Designing a minibinder against a Streptomyces S24/S26 family peptidase

The target is an S24/S26 family peptidase from Streptomyces.

Target sequence: MSALDAVAGRVSGGATVTFRPSGSSMVPLIRSRQQVVVAPVDPAKVEVGDIVLARVAGTVYLHRVSSVDPARKRVQISNNRGRVNGWTSHARVFGICVAVDGVARPGVTDKTRVDEQEAGGVAGRPLGSPQPGAVTRGLRPHSAR

Starting binder sequence: MYLTEKEGIAFLEKKGFKNIQFEKQEDPTDPDFFIFTDANGKEYIDIAEATYDKKTGTPYYKIQDF

Predicted starting complex, target first:
Amino acid sequence: MSALDAVAGRVSGGATVTFRPSGSSMVPLIRSRQQVVVAPVDPAKVEVGDIVLARVAGTVYLHRVSSVDPARKRVQISNNRGRVNGWTSHARVFGICVAVDGVARPGVTDKTRVDEQEAGGVAGRPLGSPQPGAVTRGLRPHSAR
Amino acid sequence: MYLTEKEGIAFLEKKGFKNIQFEKQEDPTDPDFFIFTDANGKEYIDIAEATYDKKTGTPYYKIQDF
Repeated sequence: MSALDAVAGRVSGGATVTFRPSGSSMVPLIRSRQQVVVAPVDPAKVEVGDIVLARVAGTVYLHRVSSVDPARKRVQISNNRGRVNGWTSHARVFGICVAVDGVARPGVTDKTRVDEQEAGGVAGRPLGSPQPGAVTRGLRPHSAR
Repeated sequence: MYLTEKEGIAFLEKKGFKNIQFEKQEDPTDPDFFIFTDANGKEYIDIAEATYDKKTGTPYYKIQDF
């Protein structure tokens, strides 16, 4: 289970996660190892330009929304280097980036699921939320980017 | 800084983090990562990119202060 899969599992369960991504695909919106805060999101409120945690074709990305299709309940995500990852459903949009290195992203607080009185409640959690850290994997000789 | 898994856990404990877990990955293309919480219950996941001592094969993980 990758680090982004682990973030997706926690955020889908209603947690807000602080995380440091790797790579340059989101420069200058997110530089490698900048601290990002990812919160649960209402996928219907996602707009072009938001940075979302979403799964496309089995892979979890923390990328920008490049197009929305509200009628079909889909969003298209792309990196910030011109590569389109693809369209995905609202059910596969897990979270939204609310801050980068302590600087709040404007206009995103209204899109988080905290509007439903998230404190202590489980109402909005999908049935069968991913189990964090339950699987222990073997030794890895090398990290990949 | 570059630390072993054990040193990395100790570093995070010294900084006041709790519930520290290290997730070692079987797939060599996936980086290992730490899972931990702060004193306020805020959740963190941090990629632990490994380098290896060429002589001993000991993994050292890149760990940054929060």

All structures and binding outcomes here come from prediction, and none is measured.

Q: The starting design is our first baseline. On its third strand, Glu43 forms a salt bridge with target Arg10, while Ile45 rests against target Ala6, Val7, Val17 and Phe19. Both pair with target Thr18 through backbone hydrogen bonds. Do E43V and I45V together leave predicted affinity intact?

A: Predicted affinity actually increases, and this design becomes the baseline. The binder shifts, with Val43 against target Val17 and Val45 against target Ala3, Val7, Val17 and Phe19. The Thr18 pairing survives, and new backbone bonds reach target Arg20. Valine favors strands and may let these two fit more closely, though neither mutation can be credited alone.

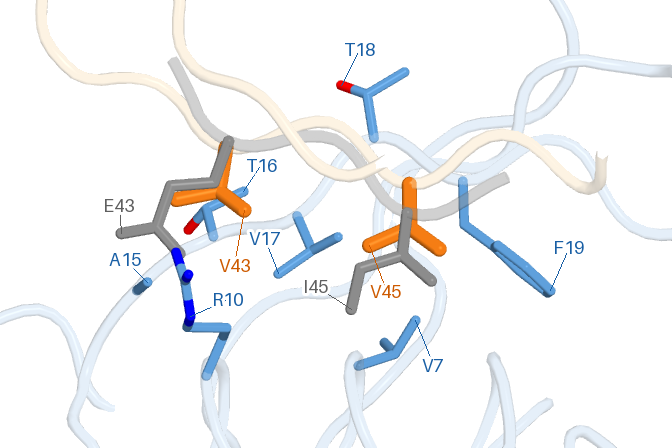
E43V and I45V near target Arg10, Val17 and Thr18, with old side chains gray, new ones orange and target residues blue. In every panel, a dashed line is a polar contact in that particular model; the text counts only contacts that most of the models share.

Q: Binder Asp46, also on the third strand, makes salt bridges with target Arg20 and Arg33. Asp65, in a loop, bonds to Arg20 through its backbone. What is the predicted binding consequence of D46H with D65S?

A: Predicted binding is enhanced, and both mutations are carried forward. His46 has no lasting target contact, while Ser65 keeps the backbone bond. Binder Val43 gains contact with target Ala15 and a backbone bond to Thr16, and binder Phe66 bonds to Arg20, although contacts with target Phe19 and one backbone bond to Arg20 go. The salt bridges appear dispensable, perhaps because exposed charges are already well satisfied by water.

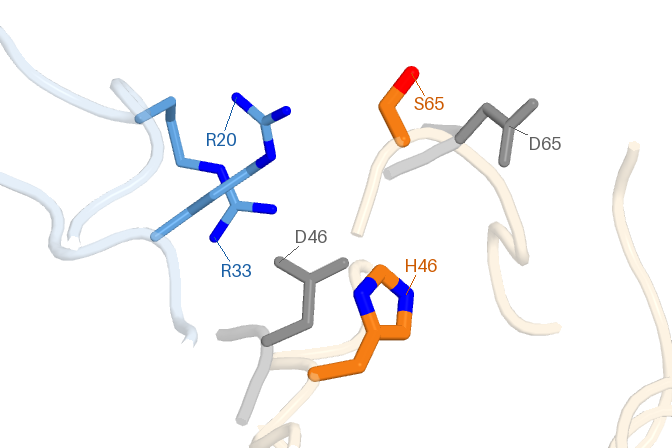
D46H and D65S beside target Arg20 and Arg33.

Q: Glu23, on the binder's first strand, only grazes target Met1, and binder Ser65 has its backbone bond to target Arg20. Is a design with E23A and S65Y predicted to outperform the baseline?

A: No, they perform alike in prediction, so the baseline stays. Ala23 makes no steady contact, and Tyr65 keeps the Arg20 bond. A bond made by the backbone can probably tolerate quite different side chains.

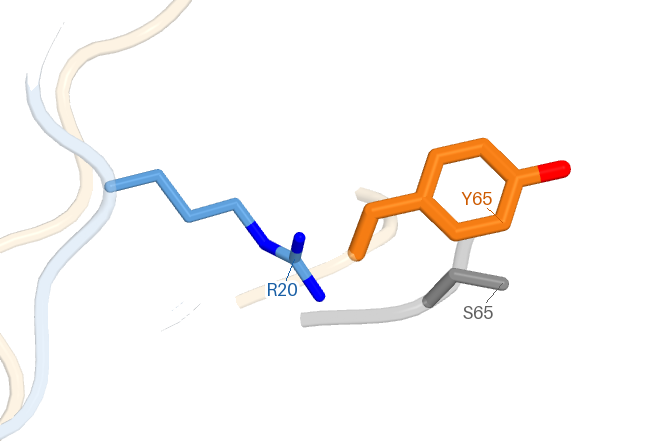
S65Y beside target Arg20.

Q: Binder Val43 lies against target Ala15 and Val17, and binder Val45 against target Val7 and Val17, along the paired strands. Are V43H and V45F expected to compromise binding?

A: Yes, predicted binding is severely compromised, and both are discarded. The binder cannot be placed with confidence, so there are no new contacts to read. Rings may be too bulky where the two backbones must meet.

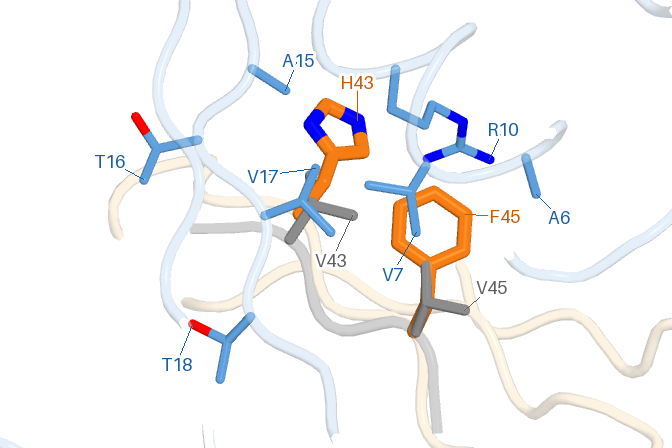
V43H and V45F laid onto the earlier design's pose, near target Val7, Ala15 and Val17.

Q: Take binder Glu23, which brushes target Met1, and binder Val45, which nestles against target Val7 and Val17. Does predicted affinity survive E23Y with V45W?

A: No, predicted affinity drops sharply, and the baseline stands. No reliable binding arrangement emerges. Tryptophan crowding the space between the target's helix and strand is a plausible cause, but the pair does not isolate it.

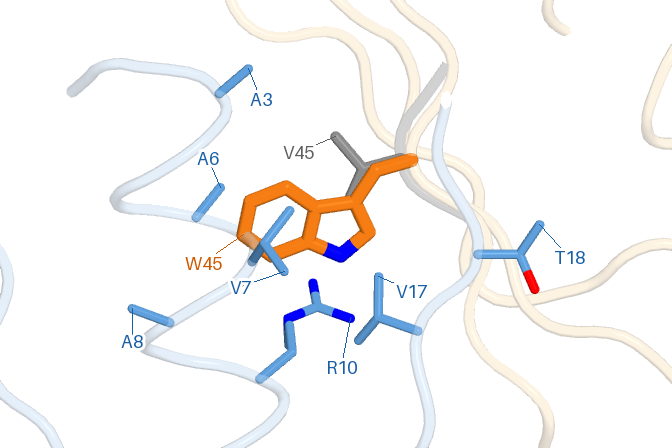
V45W laid onto the earlier design's pose, near target Ala3, Val7 and Val17.

Q: Phe33, on the binder's second strand, covers target Ser2 and the helical residues Ala3 and Ala6. How would you summarise the predicted effect of F33L?

A: Predicted binding is reduced, and Phe33 stays. Leu33 reaches only Ala3. Binder Gln25 loses its hydrogen bond to target Met1, and binder Ile47 its bond to target Arg33, despite a new salt bridge from binder Glu23 to target Arg10. A broad, flat ring probably covers these small residues better than leucine can.

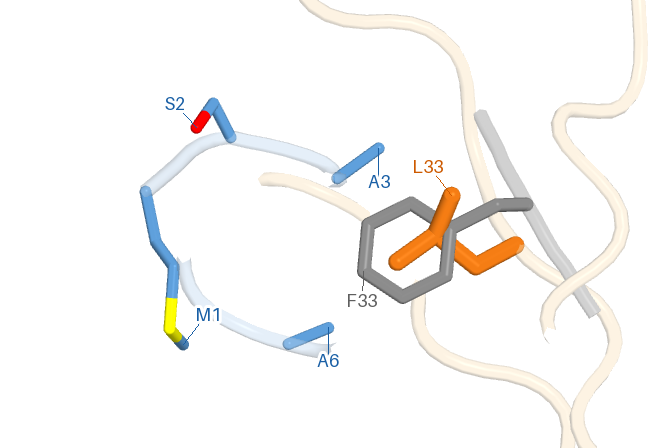
F33L beside target Met1, Ser2, Ala3 and Ala6.

Q: Binder Val43 touches target Ala15 and Val17 and pairs with Thr16 and Thr18. Phe66, at the binder's end, bonds to target Arg20 through its backbone. Does a design with V43N and F66L beat the baseline in predicted binding?

A: No, it is predicted to underperform badly and is set aside. The binder moves, and Leu66 holds no steady contact. Asn43 keeps the Ala15 and Val17 contacts and hydrogen-bonds to target Arg10, but loses the Thr16 pairing. Asparagine's poor fit for strands may contribute, though either mutation could be responsible.

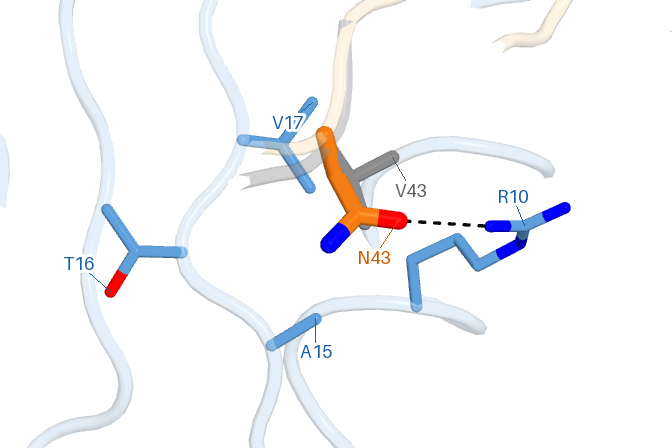
V43N among target Arg10, Ala15, Thr16 and Val17.

Q: Further along the strand from Val43 and its contacts with target Ala15 and Val17, binder Ile47 touches target Ala3 and makes a backbone bond to target Arg33. Tell me if V43H with I47E compromises predicted binding.

A: It does, heavily, and neither mutation is kept. The prediction settles on no trustworthy placement. Both mutations put polar groups against nonpolar surface, which likely costs them favorable contact with water.

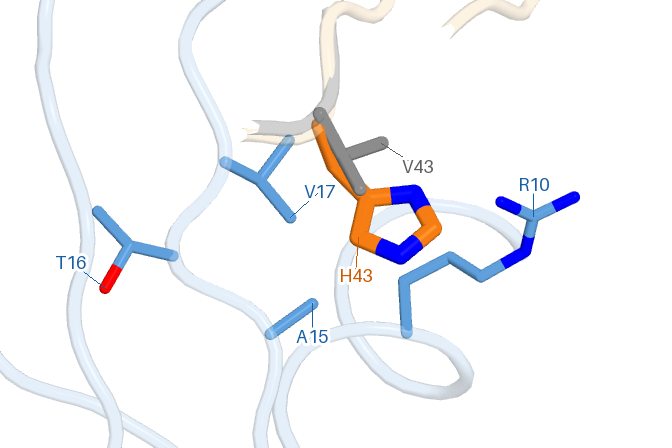
V43H laid onto the earlier design's pose, near target Ala15, Thr16 and Val17.

Q: Binder Phe33 spreads across target Ser2, Ala3 and Ala6. Does F33I leave predicted affinity intact?

A: No, predicted affinity falls steeply, so the baseline is unchanged. Ile33 touches only Ala3. The binder's bonds to target Met1 and Arg33 disappear, as does its contact with Ala15. As with leucine, being hydrophobic seems insufficient without the ring's reach, though the contacts do not fully explain the larger loss.

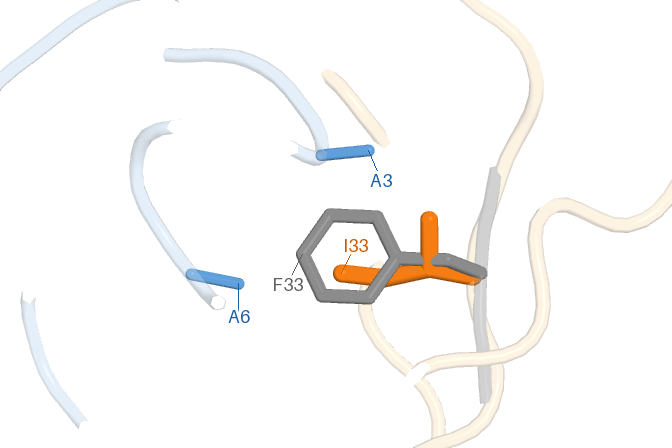
F33I near target Ala3 and Ala6, with the old binder laid onto the new pose.

Q: Binder Val43 sits on target Ala15 and Val17, with backbone bonds to Thr16 and Thr18. What does V43M alone do to predicted binding?

A: It reduces predicted binding, and valine stays. Met43 keeps the side-chain contacts and also reaches target Arg10, but the Thr16 pairing goes, along with the bond from binder Phe66 to target Arg20. Valine's short, branched shape probably holds the strand in place, which seems to matter more than extra reach.

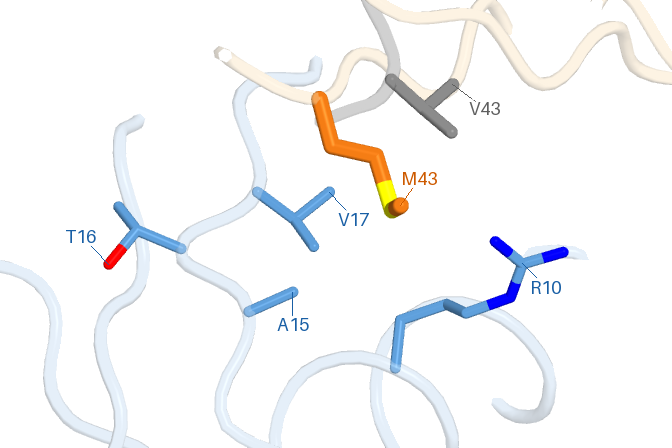
V43M among target Arg10, Ala15, Thr16 and Val17.

Q: Gln25, in a binder loop, hydrogen-bonds to the backbone of target Met1. Binder Ile47 meets target Ala3 and bonds to Arg33. Are Q25K and I47F predicted to improve on the baseline?

A: No, the design fares far worse in prediction and is dropped. Lys25 has no stable contact, though binder Glu26 picks up a bond to Met1. Phe47 touches target Ala3, Leu4 and Phe19 but loses the Arg33 bond, and binder Phe66 lets go of target Arg20. The added hydrophobic contact may not repay the lost bonds.

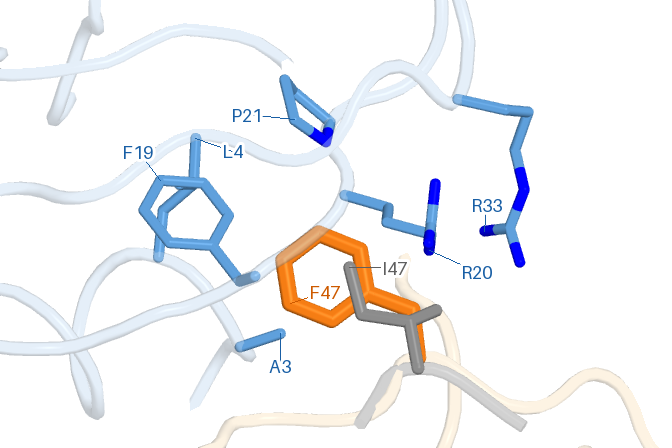
I47F near target Ala3, Leu4, Phe19 and Arg33.

Q: Gln21, on the binder's first strand, hydrogen-bonds to Arg10 on the target's helix. Does Q21R compromise predicted binding?

A: Yes, predicted binding suffers greatly, and Gln21 is retained. Arg21 puts a positive charge close to the positive Arg10. The binder shifts, touching target Phe19 again but losing backbone bonds to target Arg20 and Arg33. Repulsion in place of a hydrogen bond is the likely cause.

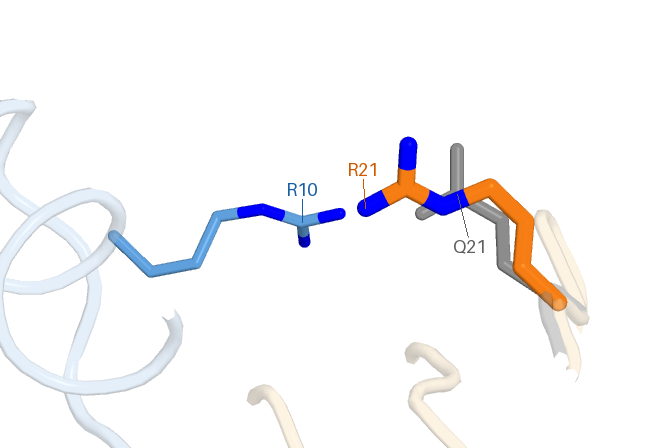
Q21R beside target Arg10, with the old binder laid onto the new pose.

Q: Binder Gln25 bonds to the backbone of target Met1, and binder Phe33 lies over target Ser2, Ala3 and Ala6. Is predicted affinity preserved with Q25I and F33V?

A: No, predicted affinity drops a long way, and the baseline holds. No dependable complex is modelled. Isoleucine's side chain cannot hydrogen-bond, and valine is smaller than the earlier replacements for Phe33, so both may loosen the hold on the start of the target chain.

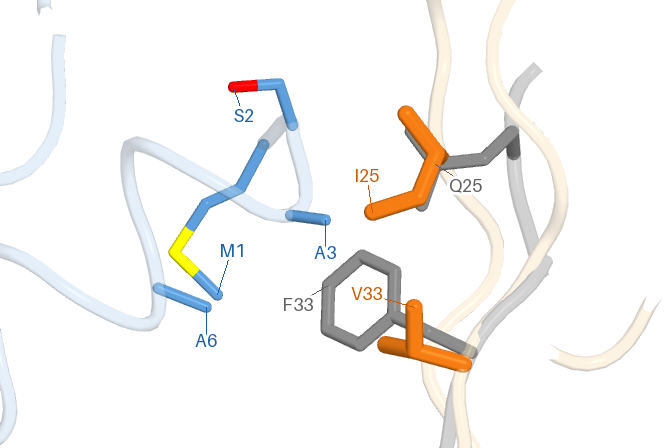
Q25I and F33V laid onto the earlier design's pose, near target Met1, Ser2, Ala3 and Ala6.

Q: Binder Glu23 makes only glancing contact with target Met1. Summarise the predicted binding consequence of E23F.

A: Predicted binding is enhanced, and this design becomes the baseline. Phe23 settles against Met1, and binder Glu49 gains contact with target Arg33. The ring likely gives methionine a nonpolar surface that glutamate cannot offer and alanine is too short to supply. This also suggests that V45W, rather than the similar ring of E23Y, drove that earlier pair's decline.

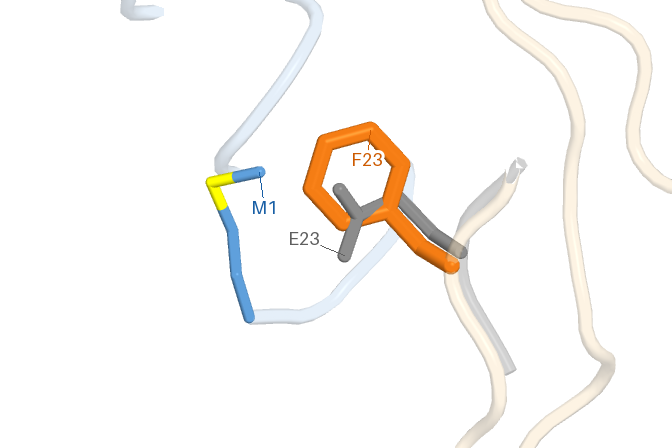
E23F beside target Met1.

Q: Gly8, in the binder's first helix, and Ala39, in a binder loop, have no steady contact with the target. Do G8A and A39S outperform the baseline in predicted binding?

A: No, the two designs are predicted to perform alike, and the mutations are not kept. Neither new residue engages the target, which probably explains the tie, although binder Val43 loses touch with target Ala15.

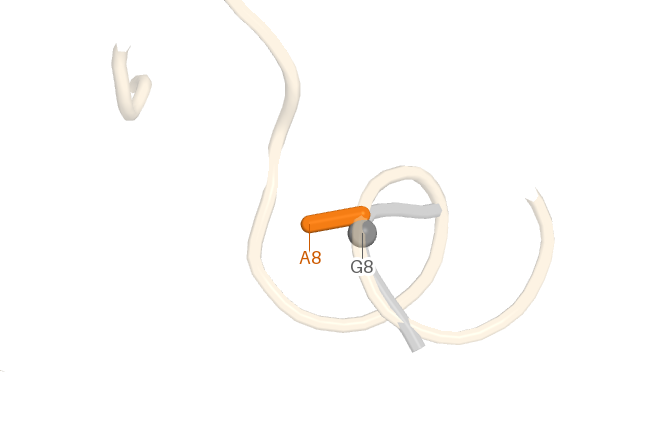
G8A, with no target residue close enough to be drawn.

Q: Binder Val43 contacts target Ala15 and Val17 and pairs with Thr16 and Thr18, while binder Ile47 contacts target Ala3 and Arg33. Tell me whether V43L with I47V is expected to compromise binding.

A: Yes, predicted binding is much weaker, and both are rejected. The binder repositions, and Leu43 touches target Arg10 and Val17 while losing Ala15 and Thr16. Val47 scarcely reaches Ala3, and binder Glu49 and Ser65 lose their arginine contacts. Even conservative swaps seem to upset the fit, although their separate effects are unknown.

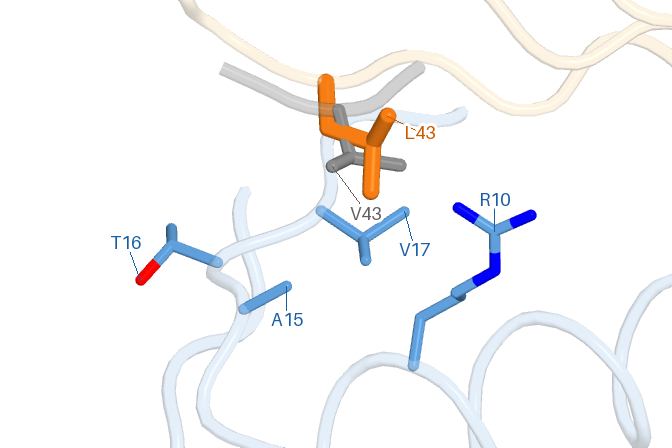
V43L near target Arg10, Ala15, Thr16 and Val17.

Q: On the binder's third strand, Tyr44 leans on target Thr18, and Ile47 touches target Ala3 and bonds to Arg33. Do Y44Q and I47S leave predicted affinity intact?

A: No, predicted affinity falls sharply, and the baseline remains. The binder's position becomes uncertain. Both mutations remove nonpolar surface from the pairing strand, which may leave too little to support it.

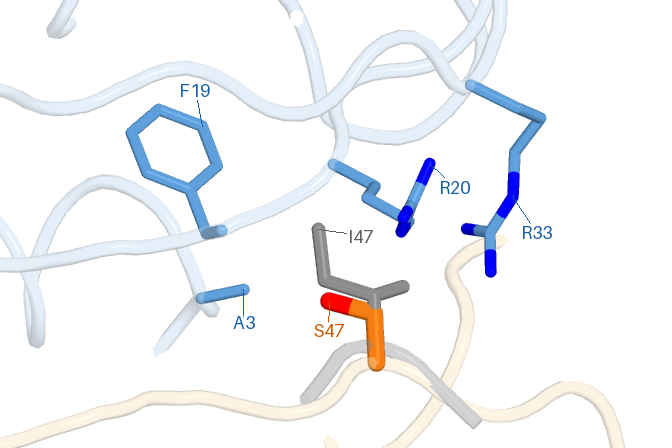
I47S laid onto the earlier design's pose, near target Ala3, Phe19, Arg20 and Arg33.

The best design overall carries E23F, E43V, I45V, D46H and D65S. Its predicted binding is far better than that of the start, and its interface is modelled with confidence.

Final binder sequence: MYLTEKEGIAFLEKKGFKNIQFFKQEDPTDPDFFIFTDANGKVYVHIAEATYDKKTGTPYYKIQSF

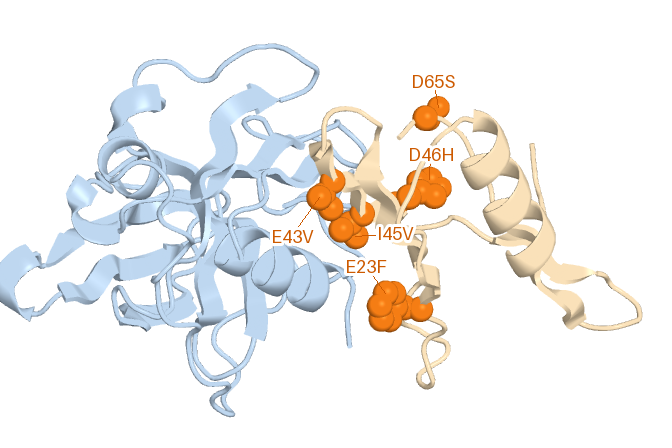
The final complex, with the target pale blue, the binder pale orange and side chains that differ from the start as orange spheres.

For this target, the predictions favor a binder strand whose backbone pairs with target Thr16 and Thr18. Compact valines at binder positions 43 and 45 suit the nonpolar patch of target Ala3, Val7, Ala15 and Val17. Binder Tyr44 and Ile47 add contact with target Thr18 and Ala3, though they are only ever changed alongside other residues.

At the start of the target chain, the predictions favor phenylalanine at binder position 23 against Met1, and at position 33 over Met1, Ser2, Ala3 and Ala6. Neutral glutamines at binder positions 21 and 25 supply hydrogen bonds to target Arg10 and the Met1 backbone. Target Arg20 and Arg33 can be held through the backbone of binder Ser65 and Ile47, without salt bridges.

The predictions disfavor a positive charge facing target Arg10, smaller aliphatic replacements for binder Phe33, and longer or polar side chains at binder position 43. With less certainty, because those mutations come in pairs, they also disfavor rings at binder position 45 and any of the tested replacements for Ile47.